Researcher: The target is the abasic site processing protein from Protochlamydia.

Target sequence: MCGRFTLTAEAINLSERFEIPLKEFTWLPRFNIAPSQSCLTIFIENQQRQIDSMVWGLIPHWSKEKRPNYQMINVRSETLKSKPSFQNLFKTRRCLIPADGFFEWKATNSGKIPFRIALKNGDLFVFAGIWDIWKDKNGEEIKSFAILTTASNSVVNPIHNRMPVILQKTDEAMWLNSSNQNALEQILQKTYPSNEIISYEVSNIVNFWKNDYPICIQPI

Starting minibinder: MLTKEELEQIFFEIEMKYYEFRDELQDLALENGLEDSDEVQELFRSLYRMMDKVEKLFDKLLEQL

Computed backbone of the complex, before any changes:
Amino acid sequence: MCGRFTLTAEAINLSERFEIPLKEFTWLPRFNIAPSQSCLTIFIENQQRQIDSMVWGLIPHWSKEKRPNYQMINVRSETLKSKPSFQNLFKTRRCLIPADGFFEWKATNSGKIPFRIALKNGDLFVFAGIWDIWKDKNGEEIKSFAILTTASNSVVNPIHNRMPVILQKTDEAMWLNSSNQNALEQILQKTYPSNEIISYEVSNIVNFWKNDYPICIQPI
Amino acid sequence: MLTKEELEQIFFEIEMKYYEFRDELQDLALENGLEDSDEVQELFRSLYRMMDKVEKLFDKLLEQL
Repeated sequence: MCGRFTLTAEAINLSERFEIPLKEFTWLPRFNIAPSQSCLTIFIENQQRQIDSMVWGLIPHWSKEKRPNYQMINVRSETLKSKPSFQNLFKTRRCLIPADGFFEWKATNSGKIPFRIALKNGDLFVFAGIWDIWKDKNGEEIKSFAILTTASNSVVNPIHNRMPVILQKTDEAMWLNSSNQNALEQILQKTYPSNEIISYEVSNIVNFWKNDYPICIQPI
Repeated sequence: MLTKEELEQIFFEIEMKYYEFRDELQDLALENGLEDSDEVQELFRSLYRMMDKVEKLFDKLLEQL
């Protein structure tokens, strides 16, 4: 399960990479982003490309009660179009989640070993996601997202059998804007190239979600 | 006597099991079209409340260190 990631870039680097003015968002580097936290997302709303914070843990608009009681942090891309609960979100509420790495834990006989997975060149990338708006009992709106997952590639597979859907740069605009469902499905069928990513062991300091420090991403 | 690091590791192991369990239940509910049923939503609400109590217990234990 993809349950932790990083976005260690400064706001200026995010502004340049995603071509969004600095005045439209704030960001400080994060080294251990966990579920239920607010994360930067890029999405289309009112026919305009936006960057804003959303809660990691999808609360569908049809949820009858409190937001915490049915939060989805991941959704399998393989089931996305076939489930009525996700069909409309796949059609109209896709998003990008900026990141520069994620964590997975390898199970061993003596415990779980944390690894960070990132691009070889250290560049920013995005996860593919879906999002929704839920209204609480006071009419306040909550925007939330889930990260799509897929079968792991050859770099990640020794650690865990699932990985987040990482988009190639050339697919980002289509993922956000396209109404062509077949093109979107072809994007989800791509496996991110194993020769462009690395994994390395990190300190178990990352295990506790409150430990949000540069040491979490240092190789050991 | 447990150190701060040992308590944090114990909490991590509980948290990982909690999310793994939730993921399996979520998949089962989705596979069977039950995700919107009152029983499934009540189950997830109960799981959330249980984990909230676990977090509060760990906060108290950490304060003693």

Modeller: Structures and binding outcomes alike are predictions, made by assessing computer-generated interfaces, and none is measured.

Researcher: What happens with F11Y, F12Y, E15Q and L30M, all in the binder's first helix?

Modeller: This mutant is predicted to impair binding severely. In the starting binder, Phe11 rests on target Phe208 and Trp209, and Phe12 on Trp105 and Asn207. Binder Glu15 forms a salt bridge with target Arg4, while Leu30 meets target Lys83 and Phe86. The mutant has no reliable placement on the target, so its contacts are unknown and no single swap can be blamed.

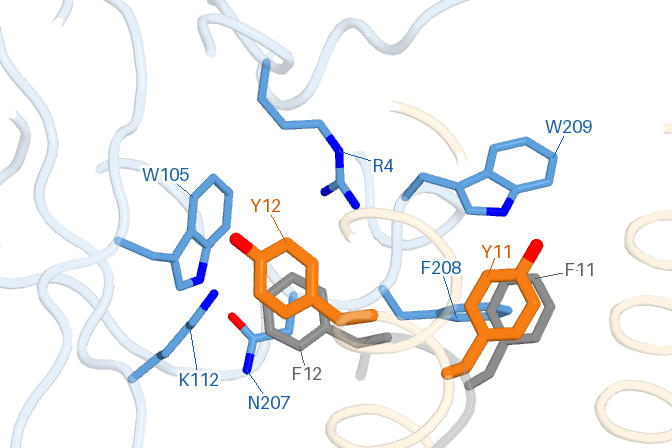
Close-up of F12Y and F11Y near target Trp105, Asn207, Phe208 and Trp209, with old side chains gray, new ones orange and target residues blue. Here and below, any dashes link polar atoms that lie close in one sampled model; the text goes by what most predictions agree on, which may be fewer bonds.

Researcher: What about E15K and D27V in the first helix, with Y48K and R49A in the second?

Modeller: These are predicted to impair binding severely too. Originally, binder Glu15 and Asp27 pair with target Arg4 and Arg76, Tyr48 lies against target Pro68, and Arg49 has no lasting partner. Taking acids away from arginines could be costly, but this complex is also too uncertain to read.

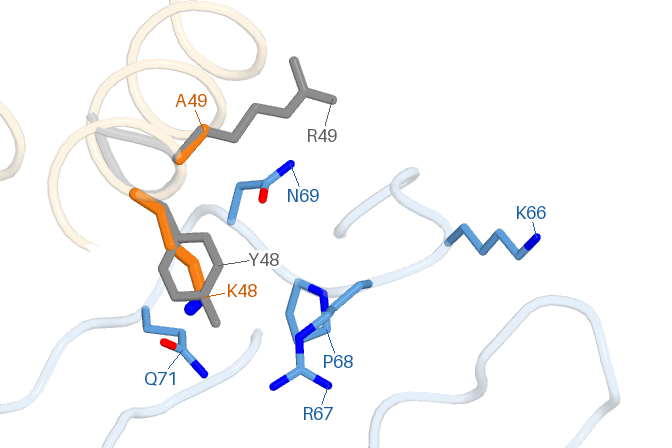
Close-up of Y48K and R49A near target Arg67, Pro68, Asn69 and Gln71.

Researcher: And Y48K alone?

Modeller: That swap is predicted to improve binding, and the mutant becomes the incumbent, the best design so far. Where the tyrosine lay on target Pro68, the lysine lies on Asn69, and binder Arg45 gains packing against target Glu65. A flexible, polar side chain may suit this largely polar loop better than a ring does.

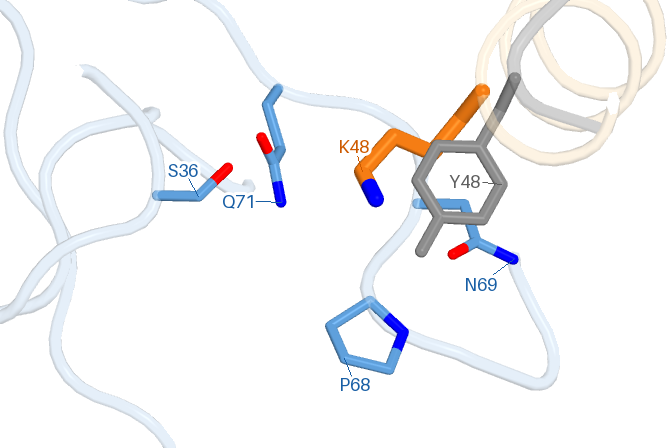
Close-up of Y48K near target Pro68, Asn69 and Gln71.

Researcher: Staying in the second helix, what does R45K do?

Modeller: Predicted binding hardly moves, so the incumbent stays. Like the arginine, the lysine forms a salt bridge with target Glu65 and touches Asn69, though it no longer packs against Glu65. Either positive side chain seems to serve.

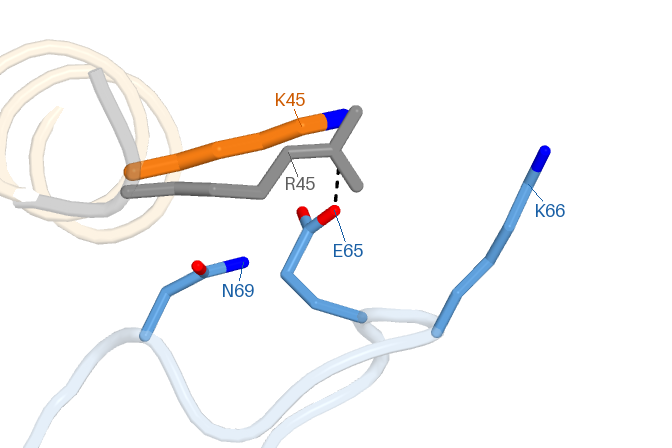
Close-up of R45K near target Glu65, Lys66 and Asn69.

Researcher: How does Q9N, early in the first helix, compare?

Modeller: It is predicted to leave binding about the same and is not kept. The shorter amide still hydrogen bonds to target Asn207. Binder Phe11 loses touch with target Trp209, at no evident cost.

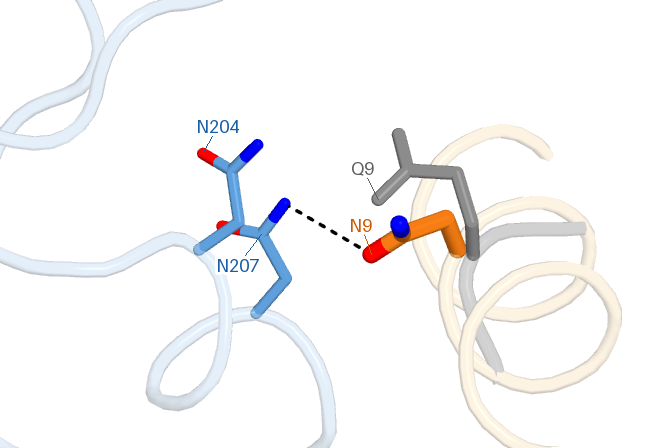
Close-up of Q9N near target Asn204 and Asn207.

Researcher: What about F11Y by itself?

Modeller: The added hydroxyl is predicted to improve binding, making this the incumbent. The tyrosine sits on target Phe208 and Trp209 just as the phenylalanine did, so aromatic packing is preserved, but the contacts don't explain the gain.

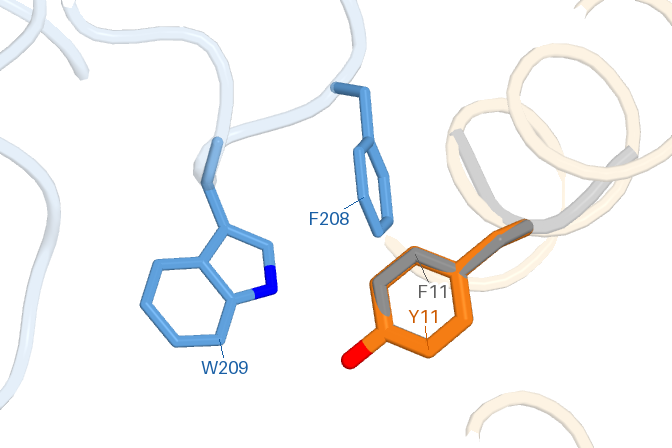
Close-up of F11Y near target Phe208 and Trp209.

Researcher: And F12L, next door?

Modeller: It is predicted to impair binding and is set aside. Leucine still reaches target Trp105 and Asn207, and binder Met16 now touches Trp105 too. However, binder Glu20 loses its salt bridge to target Lys112, and Asp23 leaves target Met1. Phenylalanine's flat ring may seat the helix in a way the smaller, branched leucine cannot.

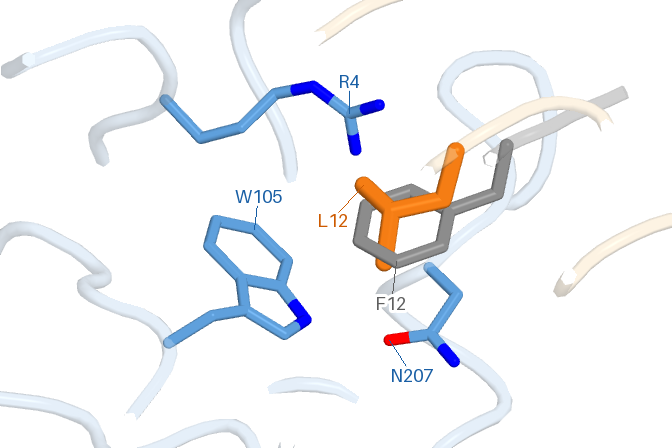
Close-up of F12L near target Arg4, Trp105 and Asn207.

Researcher: How does the binder fare with E8Q and F21A in the first helix, D36K in the connecting loop and R49D in the second helix?

Modeller: Together they are predicted to improve binding, and all enter the incumbent. Binder Arg49 sat near target Arg67, positive beside positive, whereas Asp49 forms a salt bridge with it. That is a plausible source of the gain, though the swap is not isolated. Binder Gln8 stays on target Phe208 but drops the glutamate's hydrogen bond to Asn211. Binder Lys36 rests on target Trp62 as the aspartate did, and Gln41 now joins it there. Position 21 has no steady contact either way.

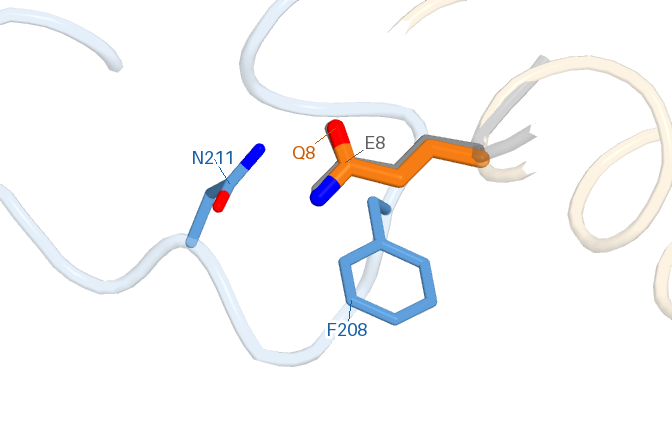
Close-up of E8Q near target Phe208 and Asn211.

Researcher: What comes of F12N, D23L, E35L and V40F?

Modeller: The set is predicted to impair binding heavily and is dropped. Binder Asn12 keeps target Asn207 but loses Trp105. In the loop, Leu35 still meets target Trp62 and the Tyr70 backbone, but lacks the glutamate's packing and hydrogen bond with Ser85. Binder Leu23 adds target Asn74 to its contact with Met1, and position 40 still only grazes target Tyr70. The losses at Trp105 and Ser85 are reasonable suspects.

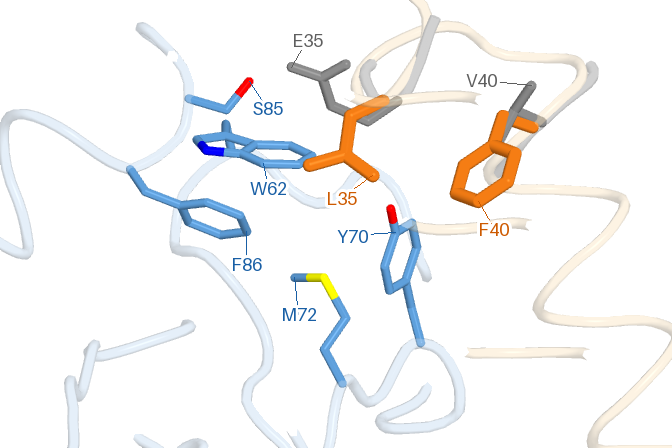
Close-up of E35L and V40F near target Trp62, Tyr70, Ser85 and Phe86.

Researcher: And F12H, Y19V, Q41N and R45N?

Modeller: These are predicted to impair binding greatly, so the incumbent stands. Binder His12 adds hydrogen bonds to target Trp105 and the Asn207 backbone, but the other shortened side chains lose partners. Val19 keeps target Met1 without Pro35 or Ile73. Asn41 gives up the glutamine's packing on target Trp62 and Tyr70 and its hydrogen bonds to Lys64 and Asn69, while Asn45 has no salt bridge to target Glu65. Binder Arg22 and Gln26 also lose their hydrogen bonds to the target backbone. The cost may be cumulative.

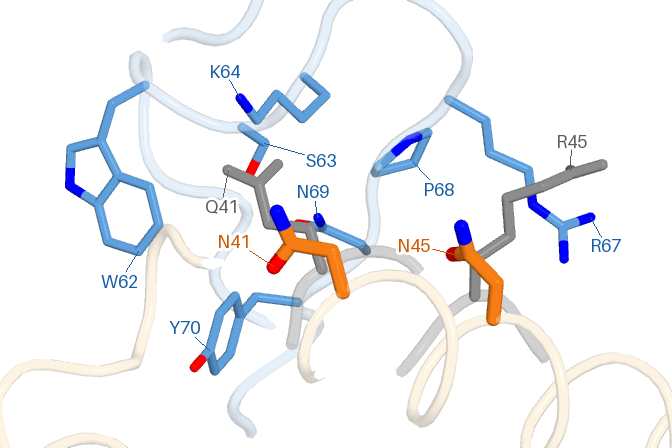
Close-up of Q41N and R45N near target Trp62, Lys64, Asn69 and Tyr70.

Researcher: Suppose F12L comes with E42Q, F44H and L62W in the second helix?

Modeller: That mutant is predicted to impair binding sharply and is not kept. Binder positions 12, 44 and 62 retain their partners: target Trp105 and Asn207, Tyr70, and Phe208, respectively. Gln42 removes a negative charge from beside target Glu65. Yet binder Glu20 and Asp27 lose their salt bridges to target Lys112 and Arg76. F12L is unfavorable alone, so it probably contributes.

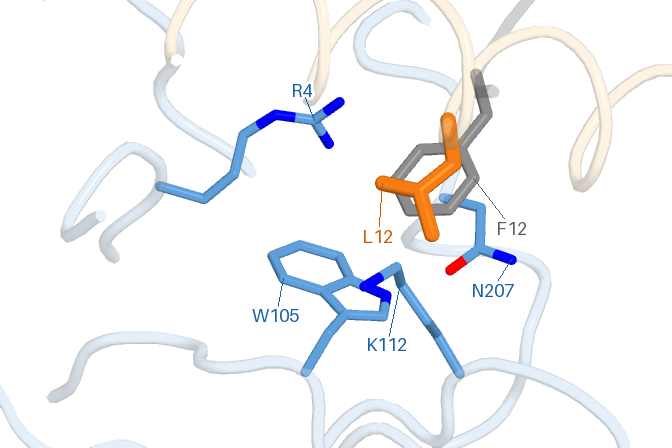
Close-up of F12L near target Arg4, Trp105, Lys112 and Asn207.

Researcher: What does Y19L do, midway along the first helix?

Modeller: Binding is predicted to be essentially unchanged, and Tyr19 stays. Leucine holds on to target Met1 but lets go of Pro35 and Ile73, while binder Gln41 gains contact with target Asn69. The ring's extra reach seems dispensable, or its loss is offset.

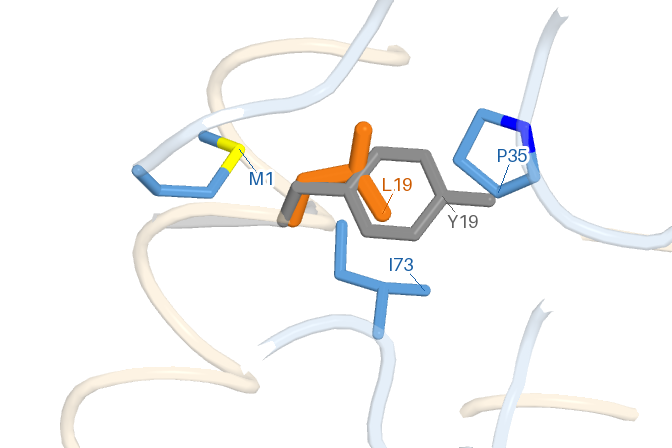
Close-up of Y19L near target Met1, Pro35 and Ile73.

Researcher: And Q26N, further along?

Modeller: This swap is predicted to impair binding, so the glutamine remains. Both amides pack against target Met72, but only glutamine hydrogen bonds to the backbone of Asn74. Asparagine, a carbon shorter, probably cannot reach. Binder Arg45 also slips off target Asn69.

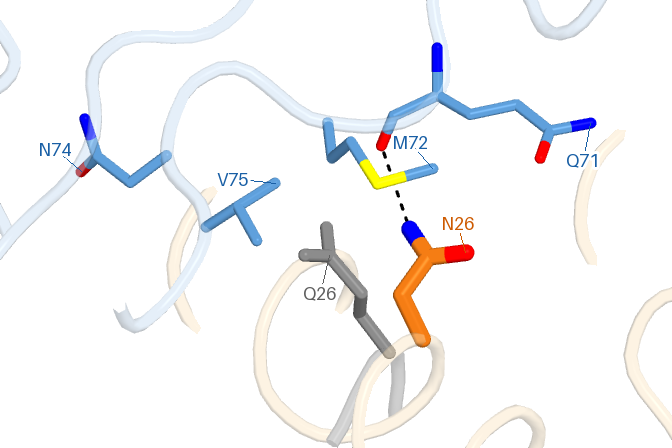
Close-up of Q26N near target Gln71, Met72, Asn74 and Val75.

Researcher: How about K17P and R22M in the first helix, plus D38P and Q41I in the second?

Modeller: They are predicted to have little net effect on binding, and none is adopted. Binder Met22 loses the arginine's hold on target Gln71, and Pro38 loses the salt bridge to target Lys64. Ile41 merely brushes target Glu65 and Asn69, where glutamine was well connected. Position 17 has no steady partner before or after, although proline usually strains a helix. New salt bridges from binder Asp23 and Glu24 to target Arg76 may compensate, as may Met16 settling on target Trp105.

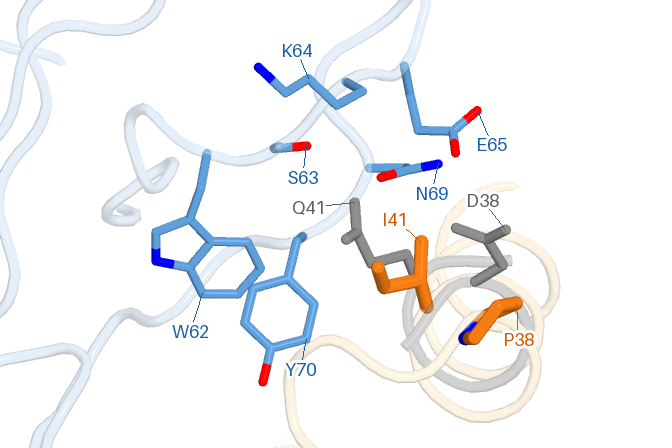
Close-up of Q41I and D38P near target Trp62, Lys64, Glu65, Asn69 and Tyr70.

Researcher: What about M16Q, in the first helix?

Modeller: It is predicted to neither improve nor impair binding appreciably, and the incumbent holds. Methionine packs along target Lys112, whereas glutamine hydrogen bonds to it. A lysine offers both a nonpolar stem and a charged tip, which may explain why either works.

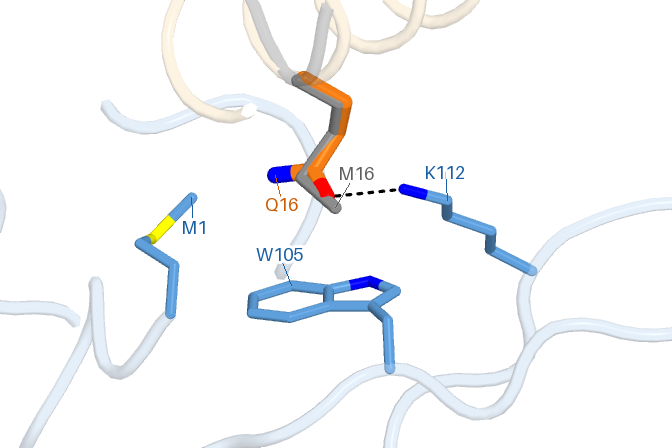
Close-up of M16Q near target Met1, Trp105 and Lys112.

Researcher: And E31D, toward that helix's end?

Modeller: Predicted binding stays level, so Glu31 is retained. The glutamate only skims target Lys83, while the aspartate forms a salt bridge with it. If that pair is exposed to water, it may earn little.

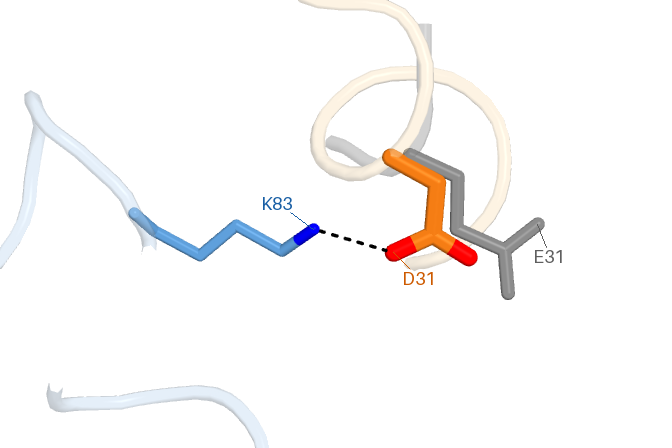
Close-up of E31D near target Lys83.

Researcher: What follows from F12W, E15D, E20K and D27Q, all along the first helix?

Modeller: The combination is predicted to impair binding and is discarded. Binder Trp12 keeps target Trp105 and Asn207 and extends to Lys112. But the shorter Asp15 scarcely reaches target Arg4, Lys20 forfeits the pairing with target Lys112, and neutral Gln27 only leans on target Arg76. Binder Gln26 also shifts its hydrogen bond from the backbone of target Asn74 to that of Gln71. The lost salt bridges are a likely cause, though the tryptophan's own effect is unknown.

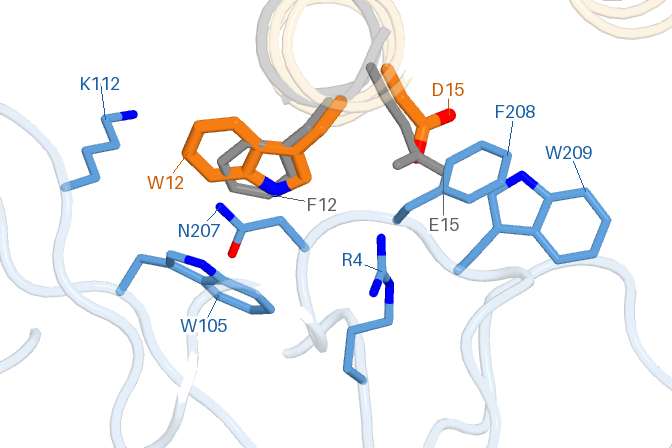
Close-up of F12W and E15D near target Arg4, Trp105, Lys112 and Asn207.

Researcher: And V40I, in the second helix?

Modeller: No real change in binding is predicted, and Val40 stays. Either residue only grazes target Tyr70, so the extra carbon seems to add little. Binder Gln41 loses its packing on target Trp62.

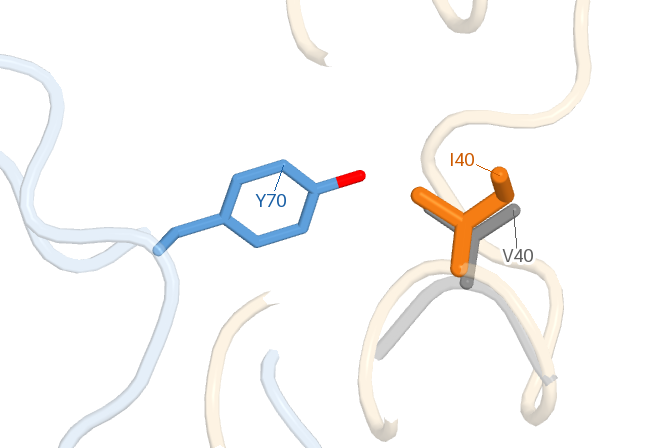
Close-up of V40I near target Tyr70.

Researcher: Which design is best overall?

Modeller: The incumbent carrying E8Q, F11Y, F21A, D36K, Y48K and R49D. It is predicted to bind far better than the starting design, and its interface is modelled with confidence.

Final sequence: MLTKEELQQIYFEIEMKYYEARDELQDLALENGLEKSDEVQELFRSLKDMMDKVEKLFDKLLEQL

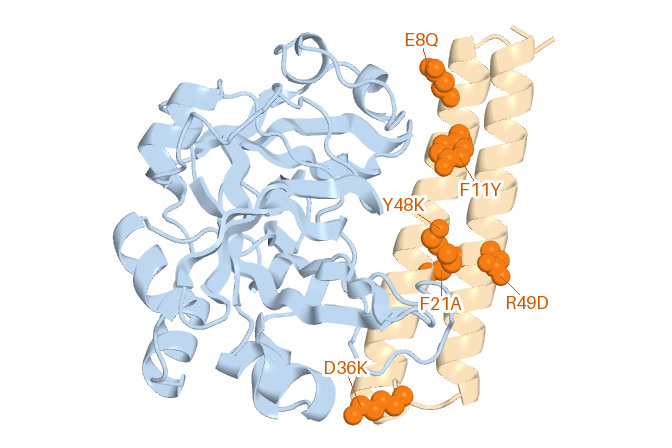
The whole final complex, with the target pale blue, the binder pale orange and side chains that differ from the start as orange spheres.

Researcher: What does this target want from a binder?

Modeller: In the first helix, the predictions favor tyrosine at 11 against target Phe208 and Trp209, phenylalanine at 12 against Trp105 and Asn207, and glutamine at 26 to reach the Asn74 backbone. Along the target's loop from Lys64 to Gln71, they favor lysine over tyrosine at binder position 48 and accept either arginine or lysine at 45.

Evidence from grouped swaps is less certain, but it supports acids at binder positions 15, 20, 27 and 49, facing target Arg4, Lys112, Arg76 and Arg67, and glutamate at 35 for target Ser85. Binder positions 9, 16, 19, 31 and 40 tolerate the single swaps tried. The predictions argue against leucine at 12, shortening Gln26, and stripping several acids from the target's basic residues at once.